# Editing a minibinder against a bacterial carbohydrate-binding protein

The target is a carbohydrate-binding protein from a Bacillota bacterium.

Target sequence: MHLDDRISMEPGSPHKGQQTRLEYRGLLMQSGADAVWMHYGFDGWKNVRDKKMERGPYGTFQCSAEILGSQEMNFCFKDSANNWDNNSGQNWVVRLS

Starting binder sequence: QEEKEKEMALIKILMTLILKLRKYKEGRKILKKVAKEIGDKKVYEGIMSDKLTVSKAKEIAKLILKKFGKKDTKQIFIFIYKKIKKQ

Co-folded model of the target and the binder:
């Protein structure tokens, strides 16, 4: 499921305990980042974690994450230079099933 | 319409270059020199910050373009690009 032109997520509305796979192709990738981390949490940024994303065969960044919350997943991205893509301050917020 | 599209392309190129150069010690030195020559406090503080968001980088690129216009902003790109190629 494409959340926007930078983010896809499958499944797009996961439930607690489920794995979801995220793909990032935003400005950090386009700016030549050698590594990207997803910074994520649940139900209003609880249980915050950083997960290093893997480079996919098409140059996008991907990772899988276990859903640890019940209501929403909150996330944004950073690179090795501490540049952040936080969706213009909004972050990404995805409703959980 | 076409004029606005060219502005947005310059902004994207400049913000991309700012984000890229922050990865390298020599790139940060180049950015510091450019920021000092621009002479804008907001531009300098943004470029030199420990944490920089994509939206802030876009804001800085817009300020540079507004202050210098397209010609001078393009000359700044060419200068920086030549420095990168020598590394």
């Amino acid at each position: 499921m494409h959340l926007d032109d930078r983010i896809s997520m499958e499944p797009g509305s996961p439930h607690k305990g489920q794995q979801t796979r995220l793909e990032y192709r935003g400005l950090l990738m386009q700016s030549g980042a050698d590594a990207v981390w997803m910074h994520y949490g649940f139900d209003g940024w609880k249980n915050v974690r950083d997960k290093k994303m893997e480079r996919g065969p098409y140059g996008t960044f991907q990772c899988s994450a276990e859903i640890l919350g019940s209501q929403e997943m909150n996330f944004c991205f950073k690179d090795s230079a501490n540049n952040w893509d936080n969706n213009s301050g909004q972050n990404w917020v995805v409703r959980l099933s | 319409q076409e004029e606005k599209e060219k502005e947005m392309a310059l902004i994207k190129i400049l913000m991309t270059l700012i984000l890229k150069l922050r990865k390298y010690k020599e790139g940060r030195k180049i950015l510091k020199k450019v920021a000092k020559e621009i002479g804008d406090k907001k531009v300098y503080e943004g470029i030199m910050s420990d944490k920089l968001t994509v939206s802030k980088a876009k804001e800085i690129a817009k300020l540079i373009l507004k202050k210098f216009g397209k010609k001078d902003t393009k000359q700044i790109f060419i200068f920086i690009y030549k420095k990168i190629k020598k590394q």

All structures and binding changes here are computed predictions, not confirmed by measurement.

## Design 1

Does Lys23→Arg, in the binder's first helix, loosen its hold on the target?

Prediction: No, the hold becomes far firmer.

Lysine hydrogen-bonds to the backbone of the target's Gly32 and rests against Ala81. Arginine instead forms a salt bridge with Asp79 and hydrogen-bonds to Ser31 and the backbones of Leu28 and Ser31, nestling among Ser31, Ala33, Asp79 and Ala81. Its broad guanidinium group can serve several partners at once, which probably explains the gain. This design becomes the incumbent, the best so far and the base for further edits.

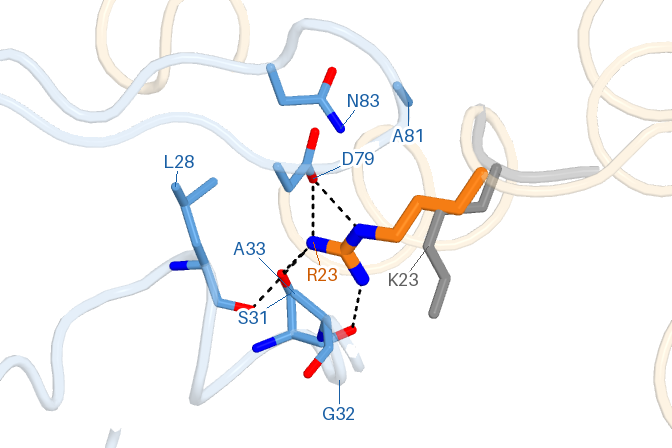
Lys23→Arg near Leu28, Ser31 and Asp79, with the old side chain gray, the new one orange and target residues blue. Throughout, dashed lines are the polar contacts of just the one model drawn; the discussion ignores those that don't recur across predictions.

## Design 2

How does predicted affinity change with Arg23→Val?

Prediction: It falls sharply.

Valine only grazes the target's Asp34, Asp79, Ser80 and Ala81. Short and nonpolar, it cannot replace the salt bridge or the hydrogen bonds. The incumbent keeps Arg23.

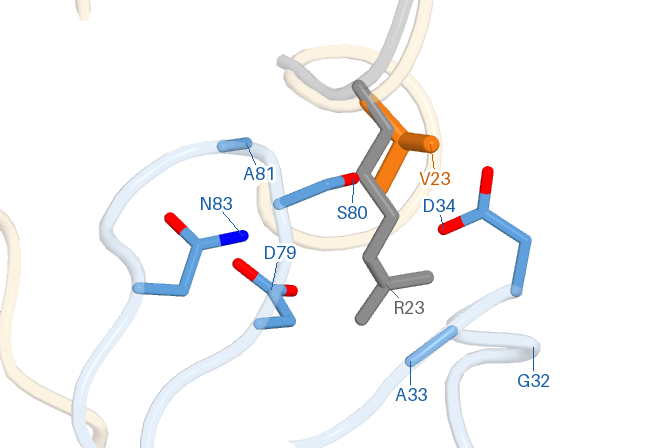
Arg23→Val beside the target's Asp34, Asp79, Ser80 and Ala81.

## Design 3

Does Lys51→Arg, in a binder loop, help or hurt?

Prediction: Neither.

Both side chains lie against the target's Asn82 and Trp84. Arginine finds no new polar partner here, so either long, positive residue seems to serve. Lys51 stays.

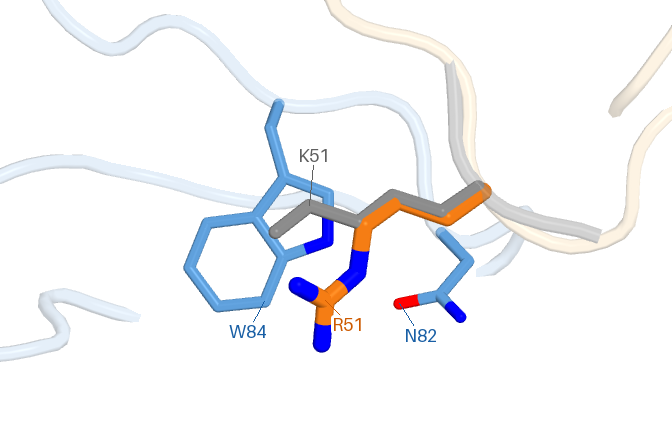
Lys51→Arg with the target's Asn82 and Trp84.

## Design 4

Does Thr16→Ile, in the first helix, weaken the binder's grip?

Prediction: No, the grip is essentially unaffected.

Isoleucine leans on the target's Ser31 just as threonine does. Trading a hydroxyl for more hydrocarbon adds no contact, and the incumbent is unchanged.

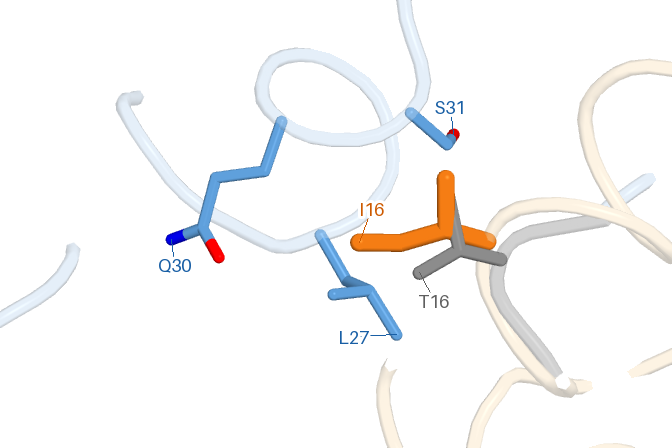
Thr16→Ile near the target's Leu27, Gln30 and Ser31.

## Design 5

What happens to predicted affinity with Arg23→Ser?

Prediction: It falls.

Serine merely brushes the target's Ala81. It can form hydrogen bonds, but appears too short to reach arginine's partners at Leu28, Ser31 and Asp79. The edit is dropped.

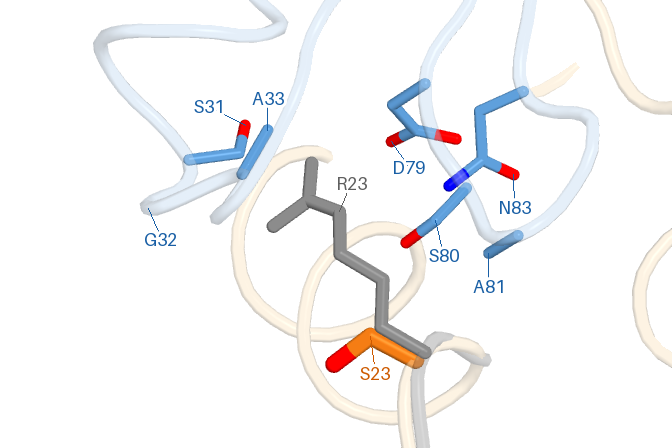
Arg23→Ser near the target's Ser31, Asp79 and Ala81.

## Design 6

Is Arg22→His, in the first helix, a help or a hindrance?

Prediction: A major hindrance.

Arg22 hydrogen-bonds to the target's Asn83 and the backbone of Ala81. Histidine keeps a bond to Asn83 and sits against it, but misses Ala81, probably for lack of reach. The binder's Arg23 also loses its close fit against Asp79, and a new contact between binder Thr53 and target Asn86 does not compensate. Arg22 stays.

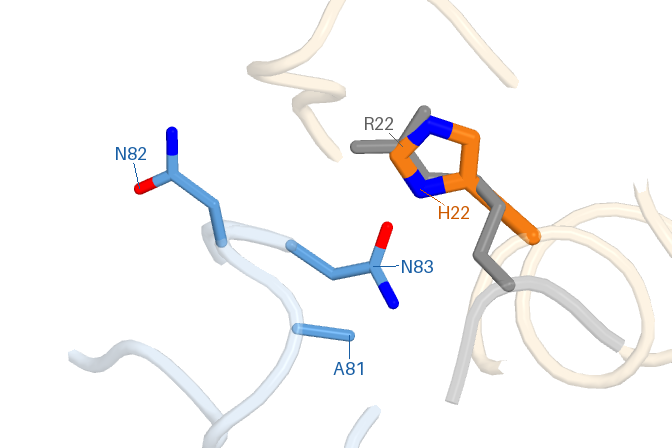
Arg22→His beside the target's Ala81, Asn82 and Asn83.

## Design 7

Does Arg23→Gln reduce how well the binder holds on?

Prediction: Yes, the hold is greatly reduced.

Glutamine touches the target's Ala33 and Ala81 and hydrogen-bonds to Asp79. Its neutral amide makes no salt bridge, however, and the bonds to Leu28 and Ser31 disappear. Reaching Asp79 is apparently not enough, and the incumbent stands.

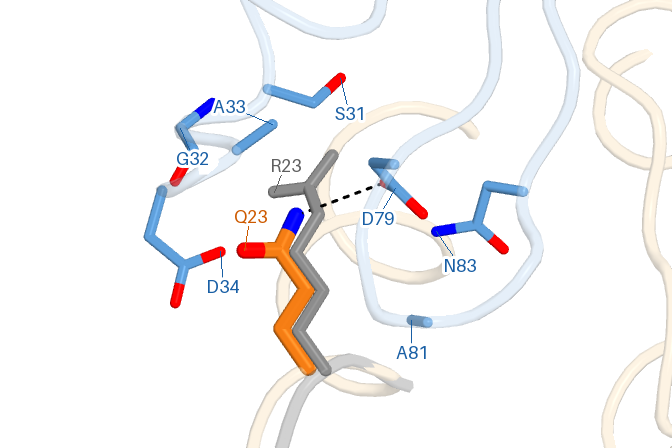
Arg23→Gln among the target's Ala33, Asp79 and Ala81.

## Design 8

Which way does predicted affinity move with Arg23→Glu?

Prediction: It goes down.

Glutamate still touches the target's Ala81, but gives up arginine's bonds and puts a negative charge near Asp34 and Asp79, where repulsion is likely. The binder's Lys20 gains a hydrogen bond to the backbone of target Gly32. That might soften the loss, though the contacts do not clearly explain why glutamate costs less than glutamine. Arg23 is retained.

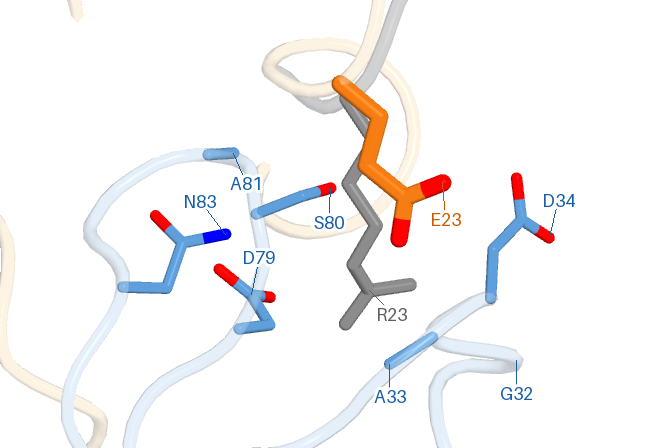
Arg23→Glu near the target's Asp34, Asp79 and Ala81.

## Design 9

Does Val54→Trp, in the binder's fourth helix, help or hurt?

Prediction: It hurts badly.

Valine fits against the target's Leu27 and Asp85, while its backbone hydrogen-bonds to that of Trp84. Tryptophan keeps the backbone bond and the Leu27 contact but loses Asp85. Elsewhere, binder Asp50 loses its side-chain bond to target Asn82, and binder Arg23 fits less closely against Asp79. The large ring may be nudging the binder out of position. Val54 stays.

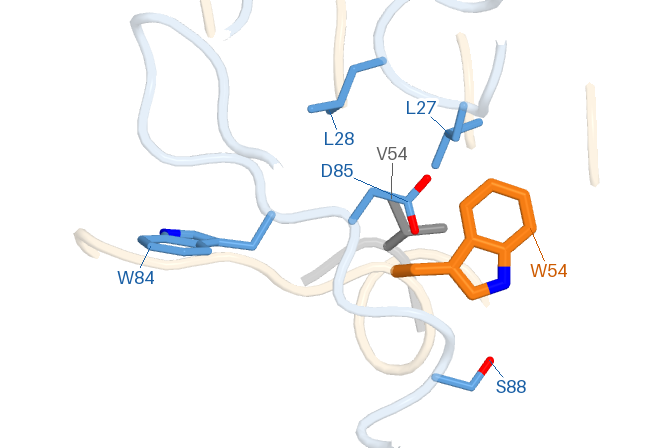
Val54→Trp near the target's Leu27, Trp84 and Asp85.

## Design 10

Does Val54→Phe loosen the hold on the target?

Prediction: Yes, it becomes much looser.

Phenylalanine keeps valine's contacts and adds side-chain contact with the target's Leu28 and Trp84, and binder Thr53 now meets Trp84 too. Yet binder Asp50 again loses its side-chain bond to Asn82, and Arg23 loses its snug fit against Asp79 and Ala81. With both aromatics, bulk here seems to unsettle the wider interface. The incumbent is unchanged.

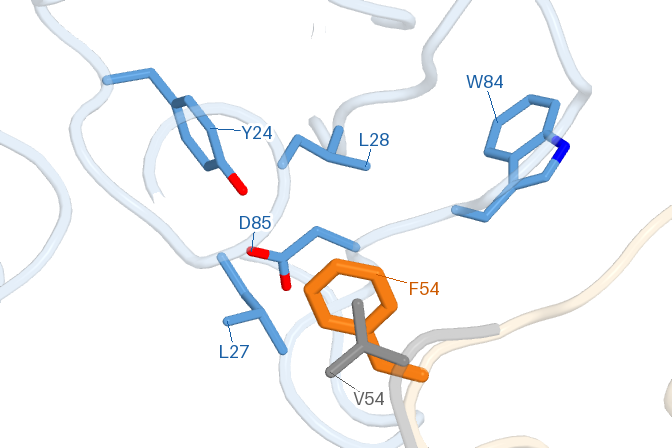
Val54→Phe among the target's Leu27, Leu28, Trp84 and Asp85.

## Design 11

How does predicted affinity respond to Arg23→Tyr?

Prediction: It drops steeply.

Tyrosine lies along the target's Gly32, Ala33, Asp79 and Ala81 and hydrogen-bonds to Asp79. As with glutamine, the salt bridge and the bonds to Leu28 and Ser31 are missing, the likely cause of the drop. Binder Thr53 gains contact with target Asn86, while binder Lys12 loses its hydrogen bond to target Gln30. The edit is discarded.

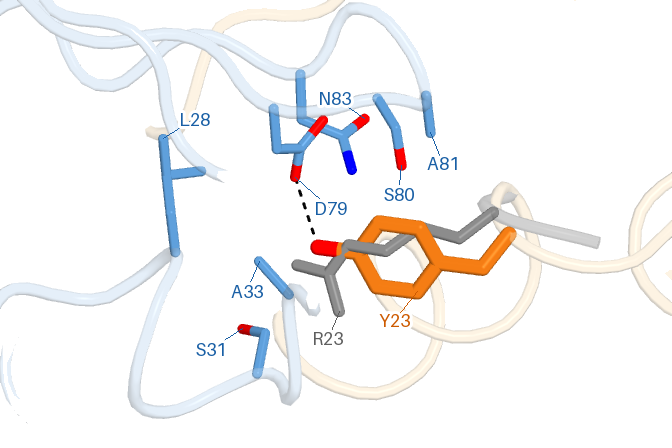
Arg23→Tyr near the target's Ala33, Asp79 and Ala81.

## Design 12

Is Lys20→Pro, in the first helix, helpful or harmful?

Prediction: Harmful.

Both residues only skim the target's Ser31, so the cause is probably indirect. Proline lacks the backbone NH that a helix needs and may distort this one. Consistent with that, binder Lys12 loses its bond to target Gln30, and Arg23 sits less closely against Ser31. Lys20 stays.

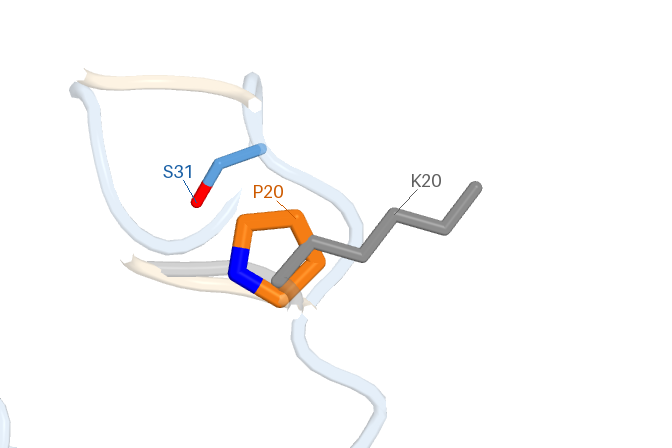
Lys20→Pro beside the target's Ser31.

## Design 13

Does Arg22→Ser weaken the binder's grip?

Prediction: Yes, severely.

Like histidine, serine keeps a hydrogen bond to the target's Asn83 but not to the Ala81 backbone. Other binder residues suffer too: Leu19 loses its backbone bond to Asn83, Asp50 its side-chain bond to Asn82, and Arg23 its close fit against Asp79. Arginine's reach to Ala81 may steady this whole region, and the incumbent keeps it.

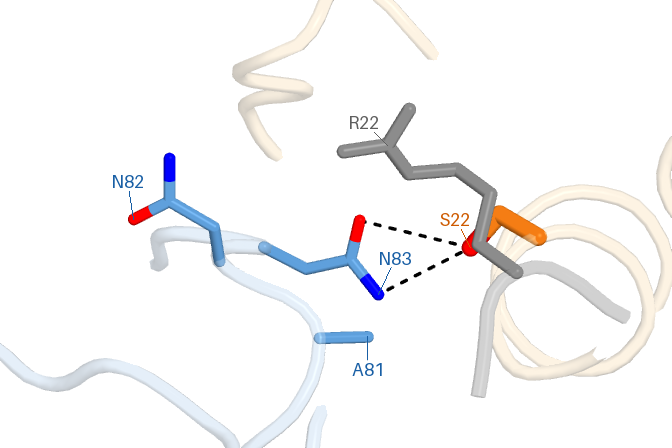
Arg22→Ser with the target's Ala81, Asn82 and Asn83.

## Design 14

What does Arg23→Phe do to predicted affinity?

Prediction: It lowers it greatly.

Phenylalanine covers the target's Ala33, Asp79 and Ala81 but offers neither charge nor side-chain hydrogen bonds. Simply filling the space seems a poor substitute for satisfying its polar groups. Arg23 remains.

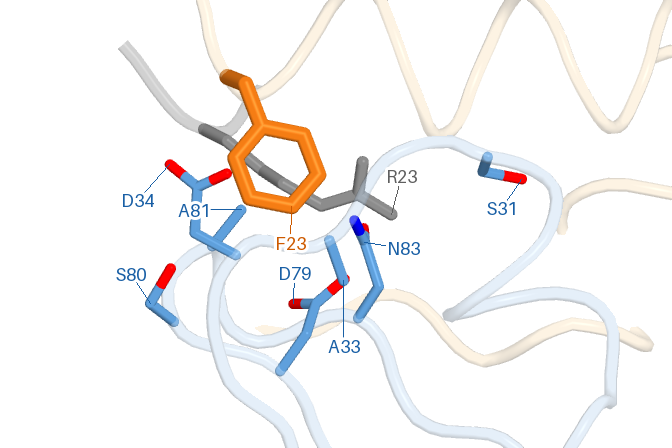
Arg23→Phe against the target's Ala33, Asp79 and Ala81.

## Design 15

Does Leu19→Ile, in the first helix, help or hurt?

Prediction: Neither.

Isoleucine preserves the contacts with the target's Ser31 and Asn83, including the backbone hydrogen bond to Asn83, but no longer meets Leu27. Binder Arg23 also eases away from Asp79, so that shift alone need not be costly. The incumbent keeps Leu19.

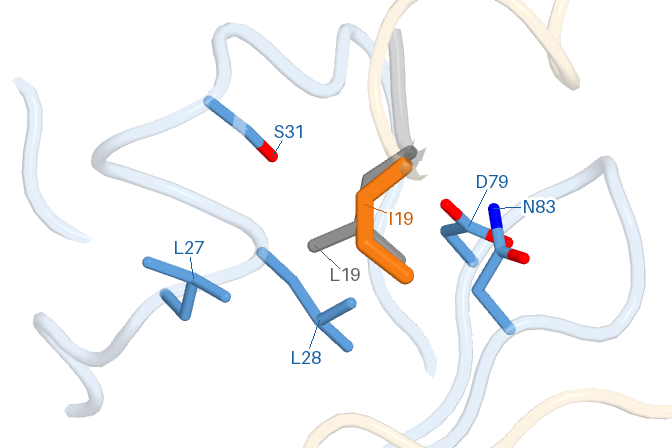
Leu19→Ile near the target's Leu27, Ser31 and Asn83.

## Design 16

Does Phe77→Leu, in the binder's fifth helix, reduce its hold on the target?

Prediction: No, the hold becomes firmer.

Neither residue makes lasting contact with the target, so the contacts do not explain the gain. The smaller hydrophobic side chain might suit the binder's own fold, but that is conjecture. This design, carrying Arg23 and Leu77, becomes the incumbent.

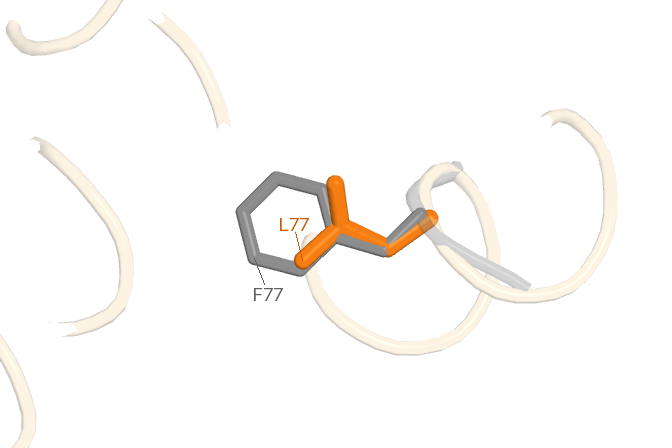
Phe77→Leu, with no target residue close enough to be drawn.

## Design 17

How does predicted affinity change with Asp50→Glu, in the loop that carries Lys51?

Prediction: It holds steady.

Aspartate hydrogen-bonds to the target's Asn82 through both backbone and side chain, whereas the longer glutamate keeps only the backbone bond. The side-chain bond thus appears dispensable, and its loss alone is unlikely to explain the drops at positions 22 and 54. Asp50 stays.

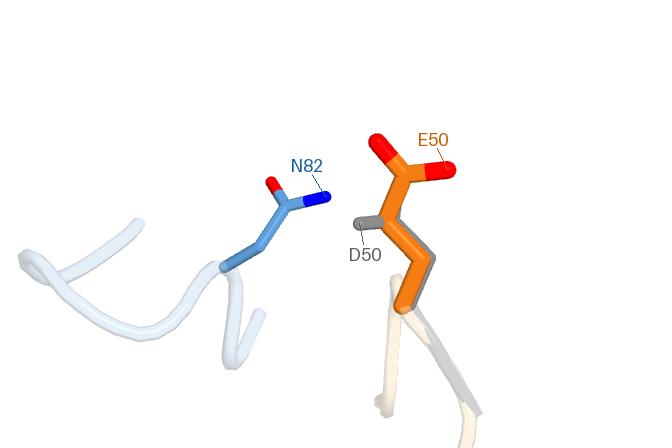
Asp50→Glu beside the target's Asn82.

## Design 18

Does Lys70→Glu, in the fifth helix, help or hurt?

Prediction: Neither.

The charge reverses, but neither side chain engages the target in any sustained way, which probably explains the indifference. The incumbent is unchanged.

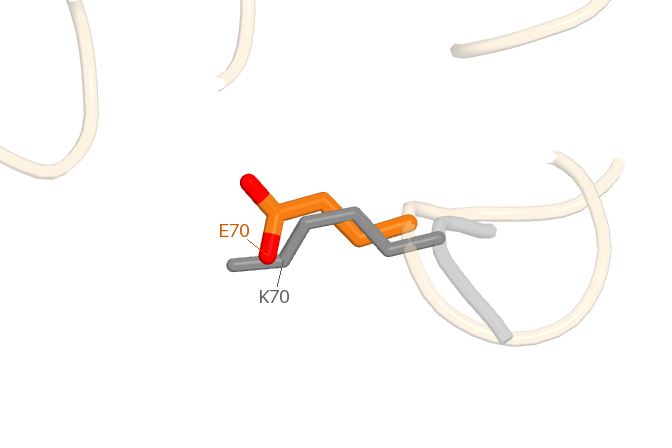
Lys70→Glu, with no target residue near enough to be shown.

## Design 19

Does Lys20→Arg loosen the binder's hold?

Prediction: No, the hold is about the same.

Arginine, like lysine, makes only glancing contact with the target's Ser31. Both are comfortable in a helix, which fits the idea that proline's cost comes from the backbone. Lys20 stays.

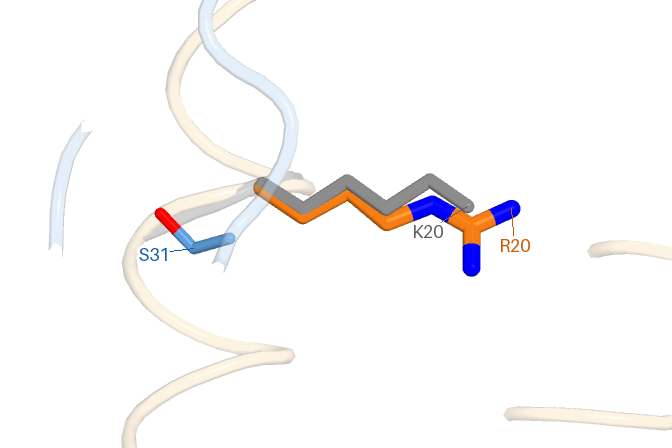
Lys20→Arg beside the target's Ser31.

## What this target wants from a binder

The best design overall is Design 16, carrying Lys23→Arg and Phe77→Leu. It is predicted to bind far better than the starting binder, with a confidently modelled interface.

Final binder sequence: QEEKEKEMALIKILMTLILKLRRYKEGRKILKKVAKEIGDKKVYEGIMSDKLTVSKAKEIAKLILKKFGKKDTKQILIFIYKKIKKQ

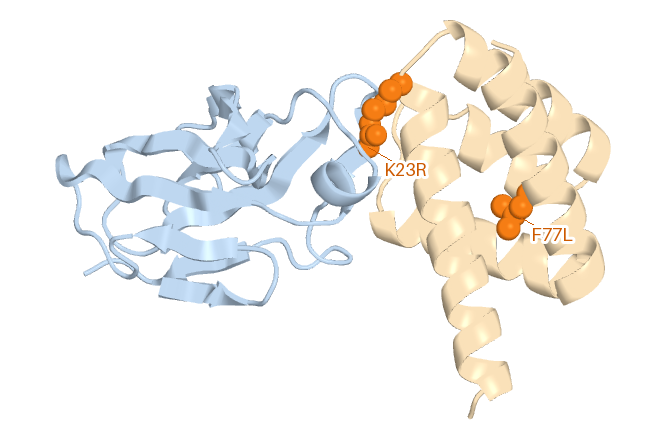
The final complex, with the target pale blue, the binder pale orange and the side chains that differ from the start as orange spheres.

Above all, the predictions favor arginine at binder positions 22 and 23. Arg23 pairs with the target's Asp79 while hydrogen-bonding to Leu28 and Ser31, and no alternative tried matches it, even lysine. Arg22 links the target's Ala81 backbone and Asn83, a span that histidine and serine cannot cover.

They also favor a compact valine at binder position 54, against the target's Leu27 and Asp85. Backbone hydrogen bonds from binder residues 50, 52 and 54 fasten this stretch to the target's Asn82 and Trp84. Away from the interface, leucine is preferred to phenylalanine at position 77, for unclear reasons.

Binder positions 16, 19, 20, 50 and 51 accept the similar side chains tried, and position 70 accepts a charge reversal, all without predicted gain. The predictions argue against shortening Arg22, putting neutral or acidic residues at 23, adding aromatic bulk at 54, or placing proline in the first helix at 20.